User: The target is a SWIM-type domain-containing protein.

Target sequence: MADDDFGYTTWGRDWVRLAQPLRVTRPDPRLPRARALAKGGKVEVTIGAGKIRGTVEHGRTTPEVSIEVTPLSGPALSLIGTQARTVLTDEMYRACTELGHPPVPKLTRVDCTCPDNSGRCIHVLAVFYDMAQRIDDDPRLALDVLTPSDGTDQSETIPQRWTAFDALDPAEYFTVR

Starting minibinder sequence: GKEEKERFRRLIRRLAIEHFRMLKRLHKQGKVSDKDFNDLVDIFEDFMDFLKMPNATMAEMLEFLVIFYMSIMEAAQ

Reply: All structures and outcomes here are computed predictions, with no experimental check.

User: Binder Asp46, in helix 2, packs against target Arg33 and His58, forming a salt bridge with the first and a hydrogen bond with the second. Summarise the binding consequence of aspartate 46 to serine.

Reply: Reduced binding is predicted, so Asp46 stays. The variant cannot be placed confidently on the target. Serine probably lacks the charge and reach to hold these partners.

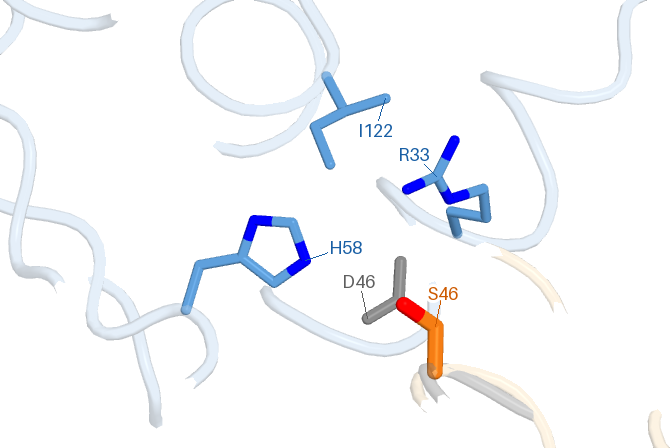
Aspartate 46 (gray) to serine (orange), overlaid on the parent pose, with target Arg33, His58 and Ile122 (blue). Only one of the repeated predictions is pictured each time, with dashes for its possible hydrogen bonds; the discussion ignores those that don't recur across predictions.

User: How would you describe the impact of aspartate 46 to tryptophan, at that same contact with target Arg33 and His58?

Reply: Negative, most likely, and the parent sequence stands. Again, no reliable arrangement emerges. With both small and large neutral replacements faring worse, the carboxylate seems to matter.

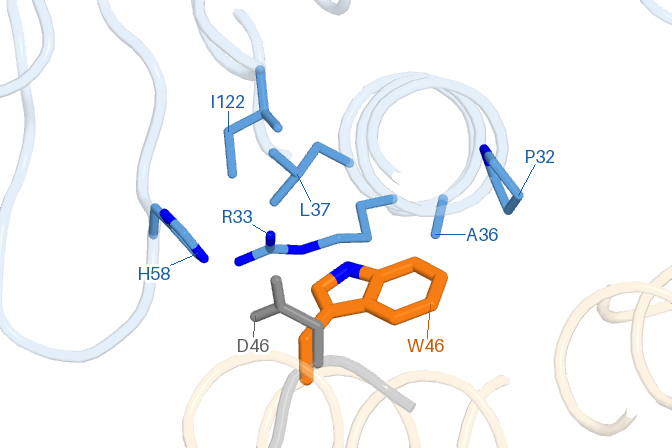
Aspartate 46 to tryptophan, overlaid on the parent pose, with target residues including Arg33, Ala36 and His58.

User: Binder Glu74, in helix 3, forms a salt bridge with target Arg26. How does glutamate 74 to histidine look?

Reply: Unremarkable, with predicted binding about unchanged, so it is not kept. Histidine hydrogen-bonds to Arg26, apparently trading one polar contact for another of similar value.

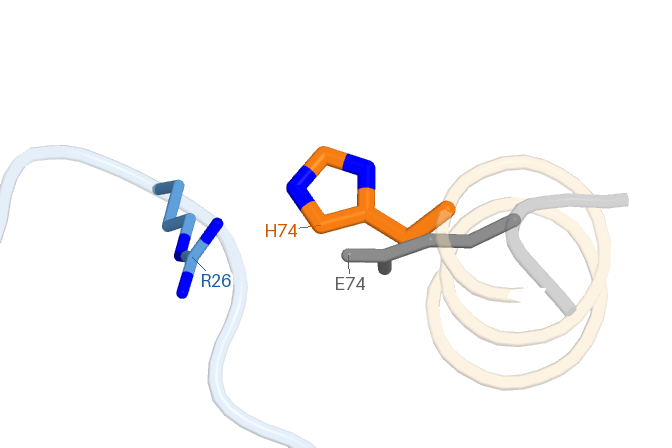
Glutamate 74 to histidine, with target Arg26.

User: Binder Val32 sits in a loop and makes no consistent target contact. Should I prioritize valine 32 to isoleucine?

Reply: No particular reason; modelled binding is much the same, and Val32 stays. Isoleucine finds no lasting contact either, so its extra carbon presumably adds nothing to the interface.

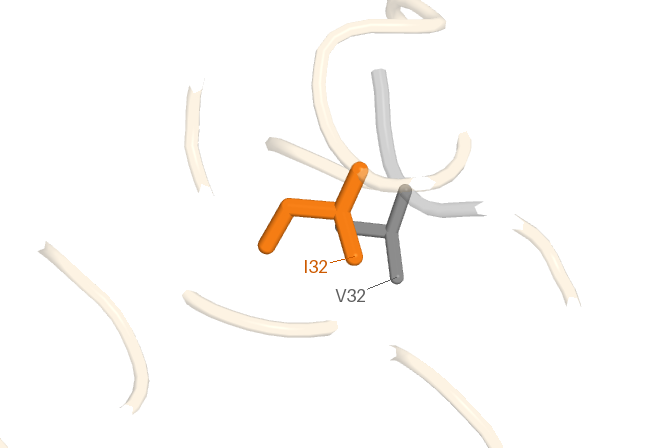
Valine 32 to isoleucine, with no target residue near enough to show.

User: Returning to binder Glu74 and its salt bridge with target Arg26, summarise the consequence of glutamate 74 to tyrosine.

Reply: Enhanced binding is predicted, and this variant becomes the parent sequence. Tyrosine lies against Arg26 and Pro27 in a target loop. Its broad ring probably offers packing that neither glutamate nor the smaller histidine supplies.

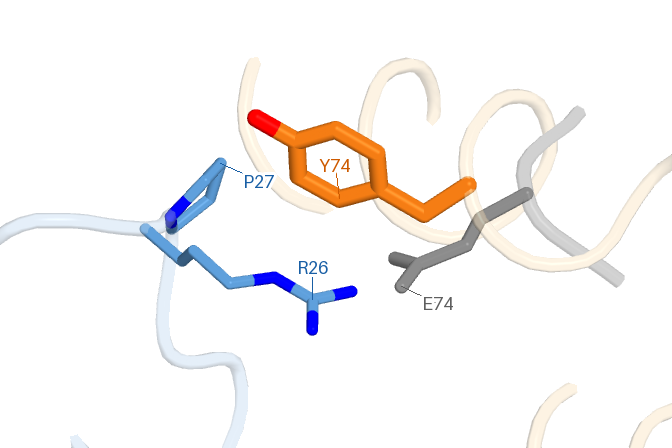
Glutamate 74 to tyrosine, with target Arg26 and Pro27.

User: Binder Ile67, in helix 3, now rests against target Pro27, Pro29 and Pro32. What is the impact of isoleucine 67 to valine?

Reply: Positive, according to the prediction, so Val67 joins Tyr74 in the parent sequence. Valine keeps the contacts with target Pro29 and Pro32 but gives up Pro27. A smaller side chain may sit more comfortably against these rigid rings, though the contacts alone do not explain the gain.

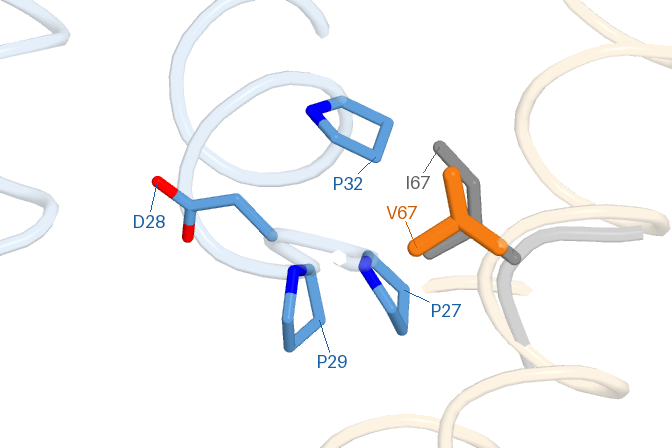
Isoleucine 67 to valine, with target Pro27, Asp28, Pro29 and Pro32.

User: Binder Asn55, in a loop, packs against target Lys39 and shares hydrogen bonds with it that involve each residue's backbone. How does asparagine 55 to aspartate look?

Reply: Very poor; predicted binding deteriorates sharply, and Asn55 stays. Aspartate only grazes Lys39 despite their opposite charges. Unlike asparagine, its side chain cannot donate a hydrogen bond, which may undo this attachment.

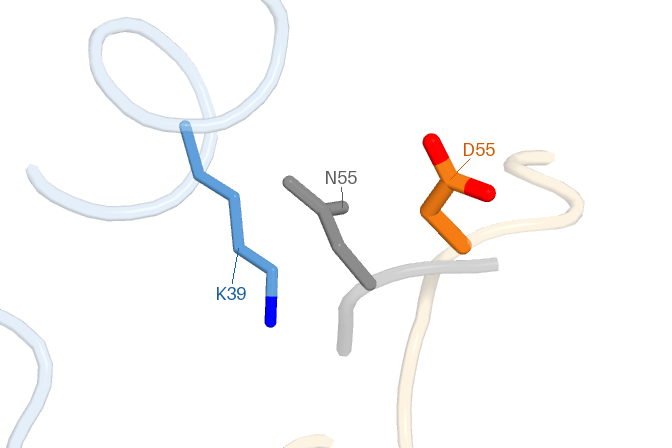
Asparagine 55 to aspartate, with target Lys39.

User: In the same loop, binder Met53 lies against target Lys39 and Gly40. Should I prioritize methionine 53 to arginine?

Reply: No, keep Met53; expected binding falls steeply. The variant's position on the target is uncertain. Plausibly, a positive charge is unwelcome beside Lys39, where methionine provides neutral packing.

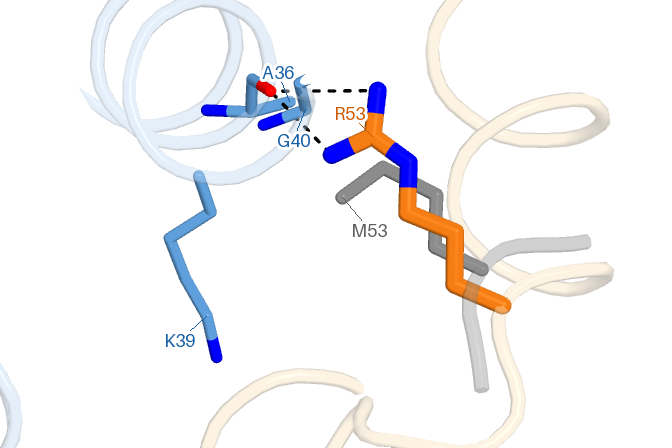
Methionine 53 to arginine, with target Ala36, Lys39 and Gly40.

User: Binder Ile43, in helix 2, contacts target Pro29 and Arg33. Summarise the consequence of isoleucine 43 to asparagine.

Reply: Greatly reduced binding is predicted, so Ile43 stays. Asparagine still meets Arg33 but loses Pro29, and binder Asn55 loses its hydrogen bond to the backbone of target Lys39. Isoleucine's nonpolar shape may help seat the wider interface.

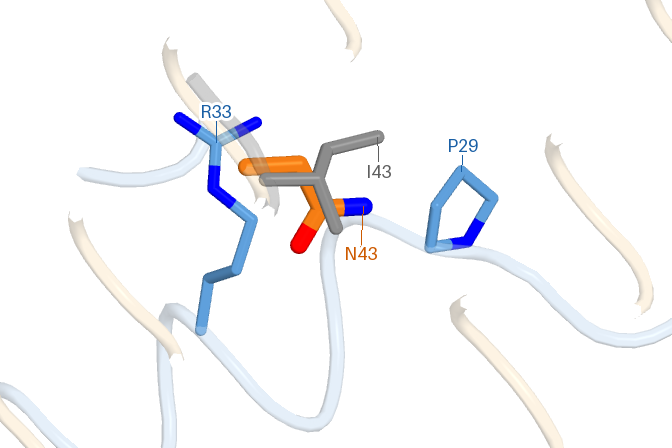
Isoleucine 43 to asparagine, with target Pro29 and Arg33.

User: Binder Ser71, in helix 3, just brushes target Pro29. How would you describe the impact of serine 71 to threonine?

Reply: Positive, most likely, and Thr71 enters the parent sequence. Its modelled contact with Pro29 remains marginal, so the contacts leave the improvement unexplained.

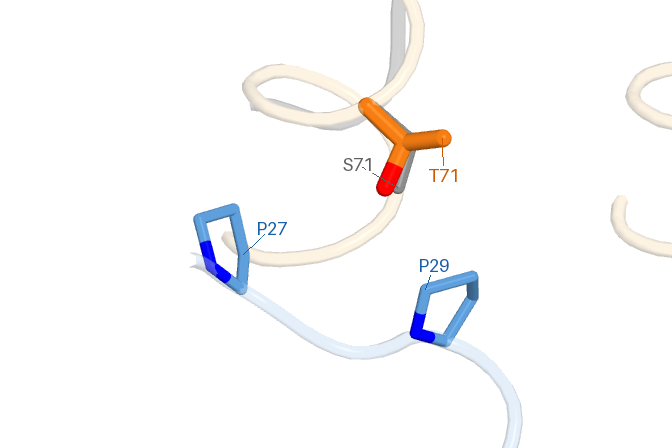
Serine 71 to threonine, with target Pro27 and Pro29.

User: Binder Phe50, in helix 2, leans on Ala36 in a target helix. How does phenylalanine 50 to methionine look?

Reply: Poor; computed binding deteriorates, and Phe50 stays. Methionine also reaches Ala36, but a flexible chain may cover that small residue less well than a flat, rigid ring.

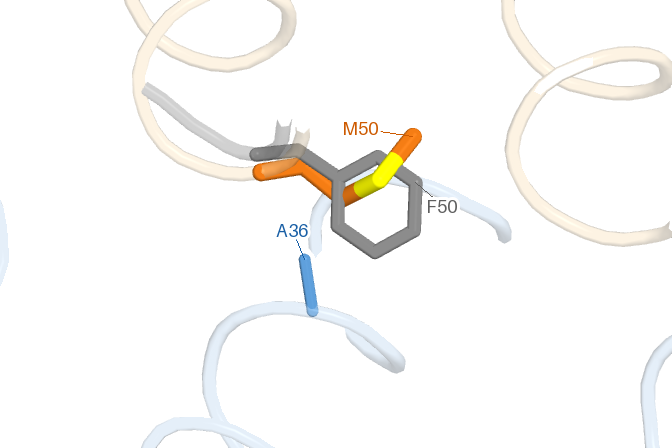
Phenylalanine 50 to methionine, with target Ala36.

User: Back at binder Ile43, against target Pro29 and Arg33, should I prioritize isoleucine 43 to methionine?

Reply: No, deprioritize it; predicted binding falls a long way, and the parent sequence stands. Methionine keeps both partners, so lost contacts are not the explanation. Together with asparagine, it suggests that the site needs isoleucine's branched shape as well as its nonpolar character.

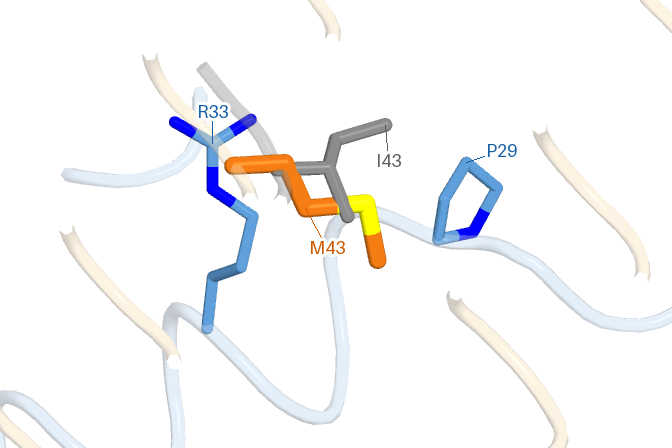
Isoleucine 43 to methionine, with target Pro29 and Arg33.

User: Binder Thr57, in a loop, makes only glancing contact with target Lys39. Summarise the consequence of threonine 57 to aspartate.

Reply: Much weaker binding is predicted, so Thr57 stays. Aspartate gains a salt bridge to Lys39 but sits near the target's negative Asp5. Repulsion may outweigh the gain, especially with binder Glu60 already close to Asp5.

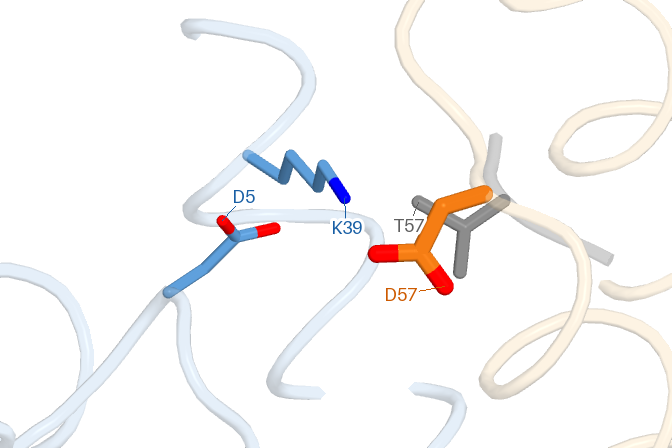
Threonine 57 to aspartate, with target Asp5 and Lys39.

User: Binder Ala59, in helix 3, scarcely reaches target Met1. What is the impact of alanine 59 to histidine?

Reply: Negligible, most likely, and the mutation is not kept. Histidine also only skims Met1, suggesting a position at the edge of the interface.

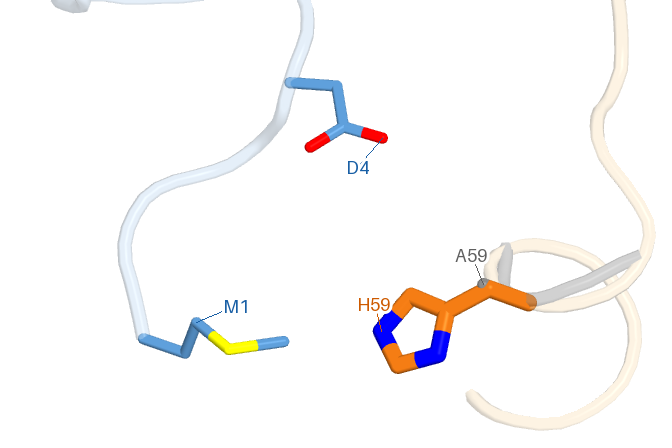
Alanine 59 to histidine, with target Met1 and Asp4.

User: Binder Tyr74 now both packs against target Arg26 and hydrogen-bonds to it. How does tyrosine 74 to glutamate look?

Reply: Poor; modelled binding weakens, so Tyr74 stays. Glutamate restores the salt bridge with Arg26, which again appears to be worth less than the ring's packing.

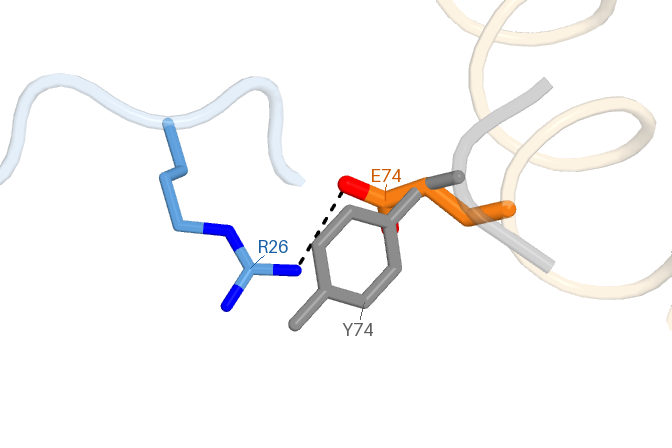
Tyrosine 74 to glutamate, with target Arg26.

User: Which variant is best overall?

Reply: The one combining glutamate 74 to tyrosine, isoleucine 67 to valine and serine 71 to threonine. It is predicted to bind far better than the starting design, with a confidently modelled interface.

Its sequence: GKEEKERFRRLIRRLAIEHFRMLKRLHKQGKVSDKDFNDLVDIFEDFMDFLKMPNATMAEMLEFLVVFYMTIMYAAQ

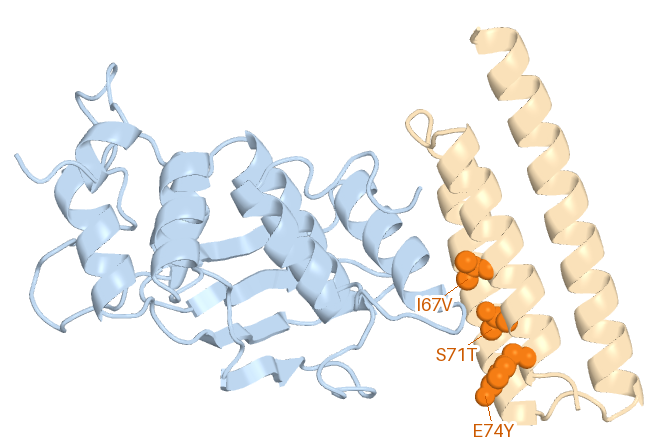
The final complex, with the target pale blue, the binder pale orange and the side chains that differ from the start as orange spheres.

User: What does this target want from a binder?

Reply: The predictions favor well-fitted nonpolar packing alongside specific polar contacts. Along the target's proline-rich stretch from Arg26 to Arg33, the binder does best with tyrosine at 74, compact valine at 67, branched isoleucine at 43 and, for unclear reasons, threonine at 71. Further along, the predictions favor an aromatic ring at binder position 50 over target Ala36, and neutral methionine at 53 against target Lys39 and Gly40.

The favored polar contacts are binder Asp46 with target Arg33 and His58, and binder Asn55 with target Lys39. Binder Glu60 and Glu63 form salt bridges with target Lys39 and Arg35 respectively, and binder Phe64 and Met70 add packing, though no variant tests these positions.

On the binder, the predictions argue against removing the acid at 46, swapping in methionine at 43 or 50, or placing asparagine at 43, arginine at 53 or aspartate at 55 or 57. Although this target surface is rich in positive charge, an added acid, even one that forms a salt bridge, can lower predicted binding.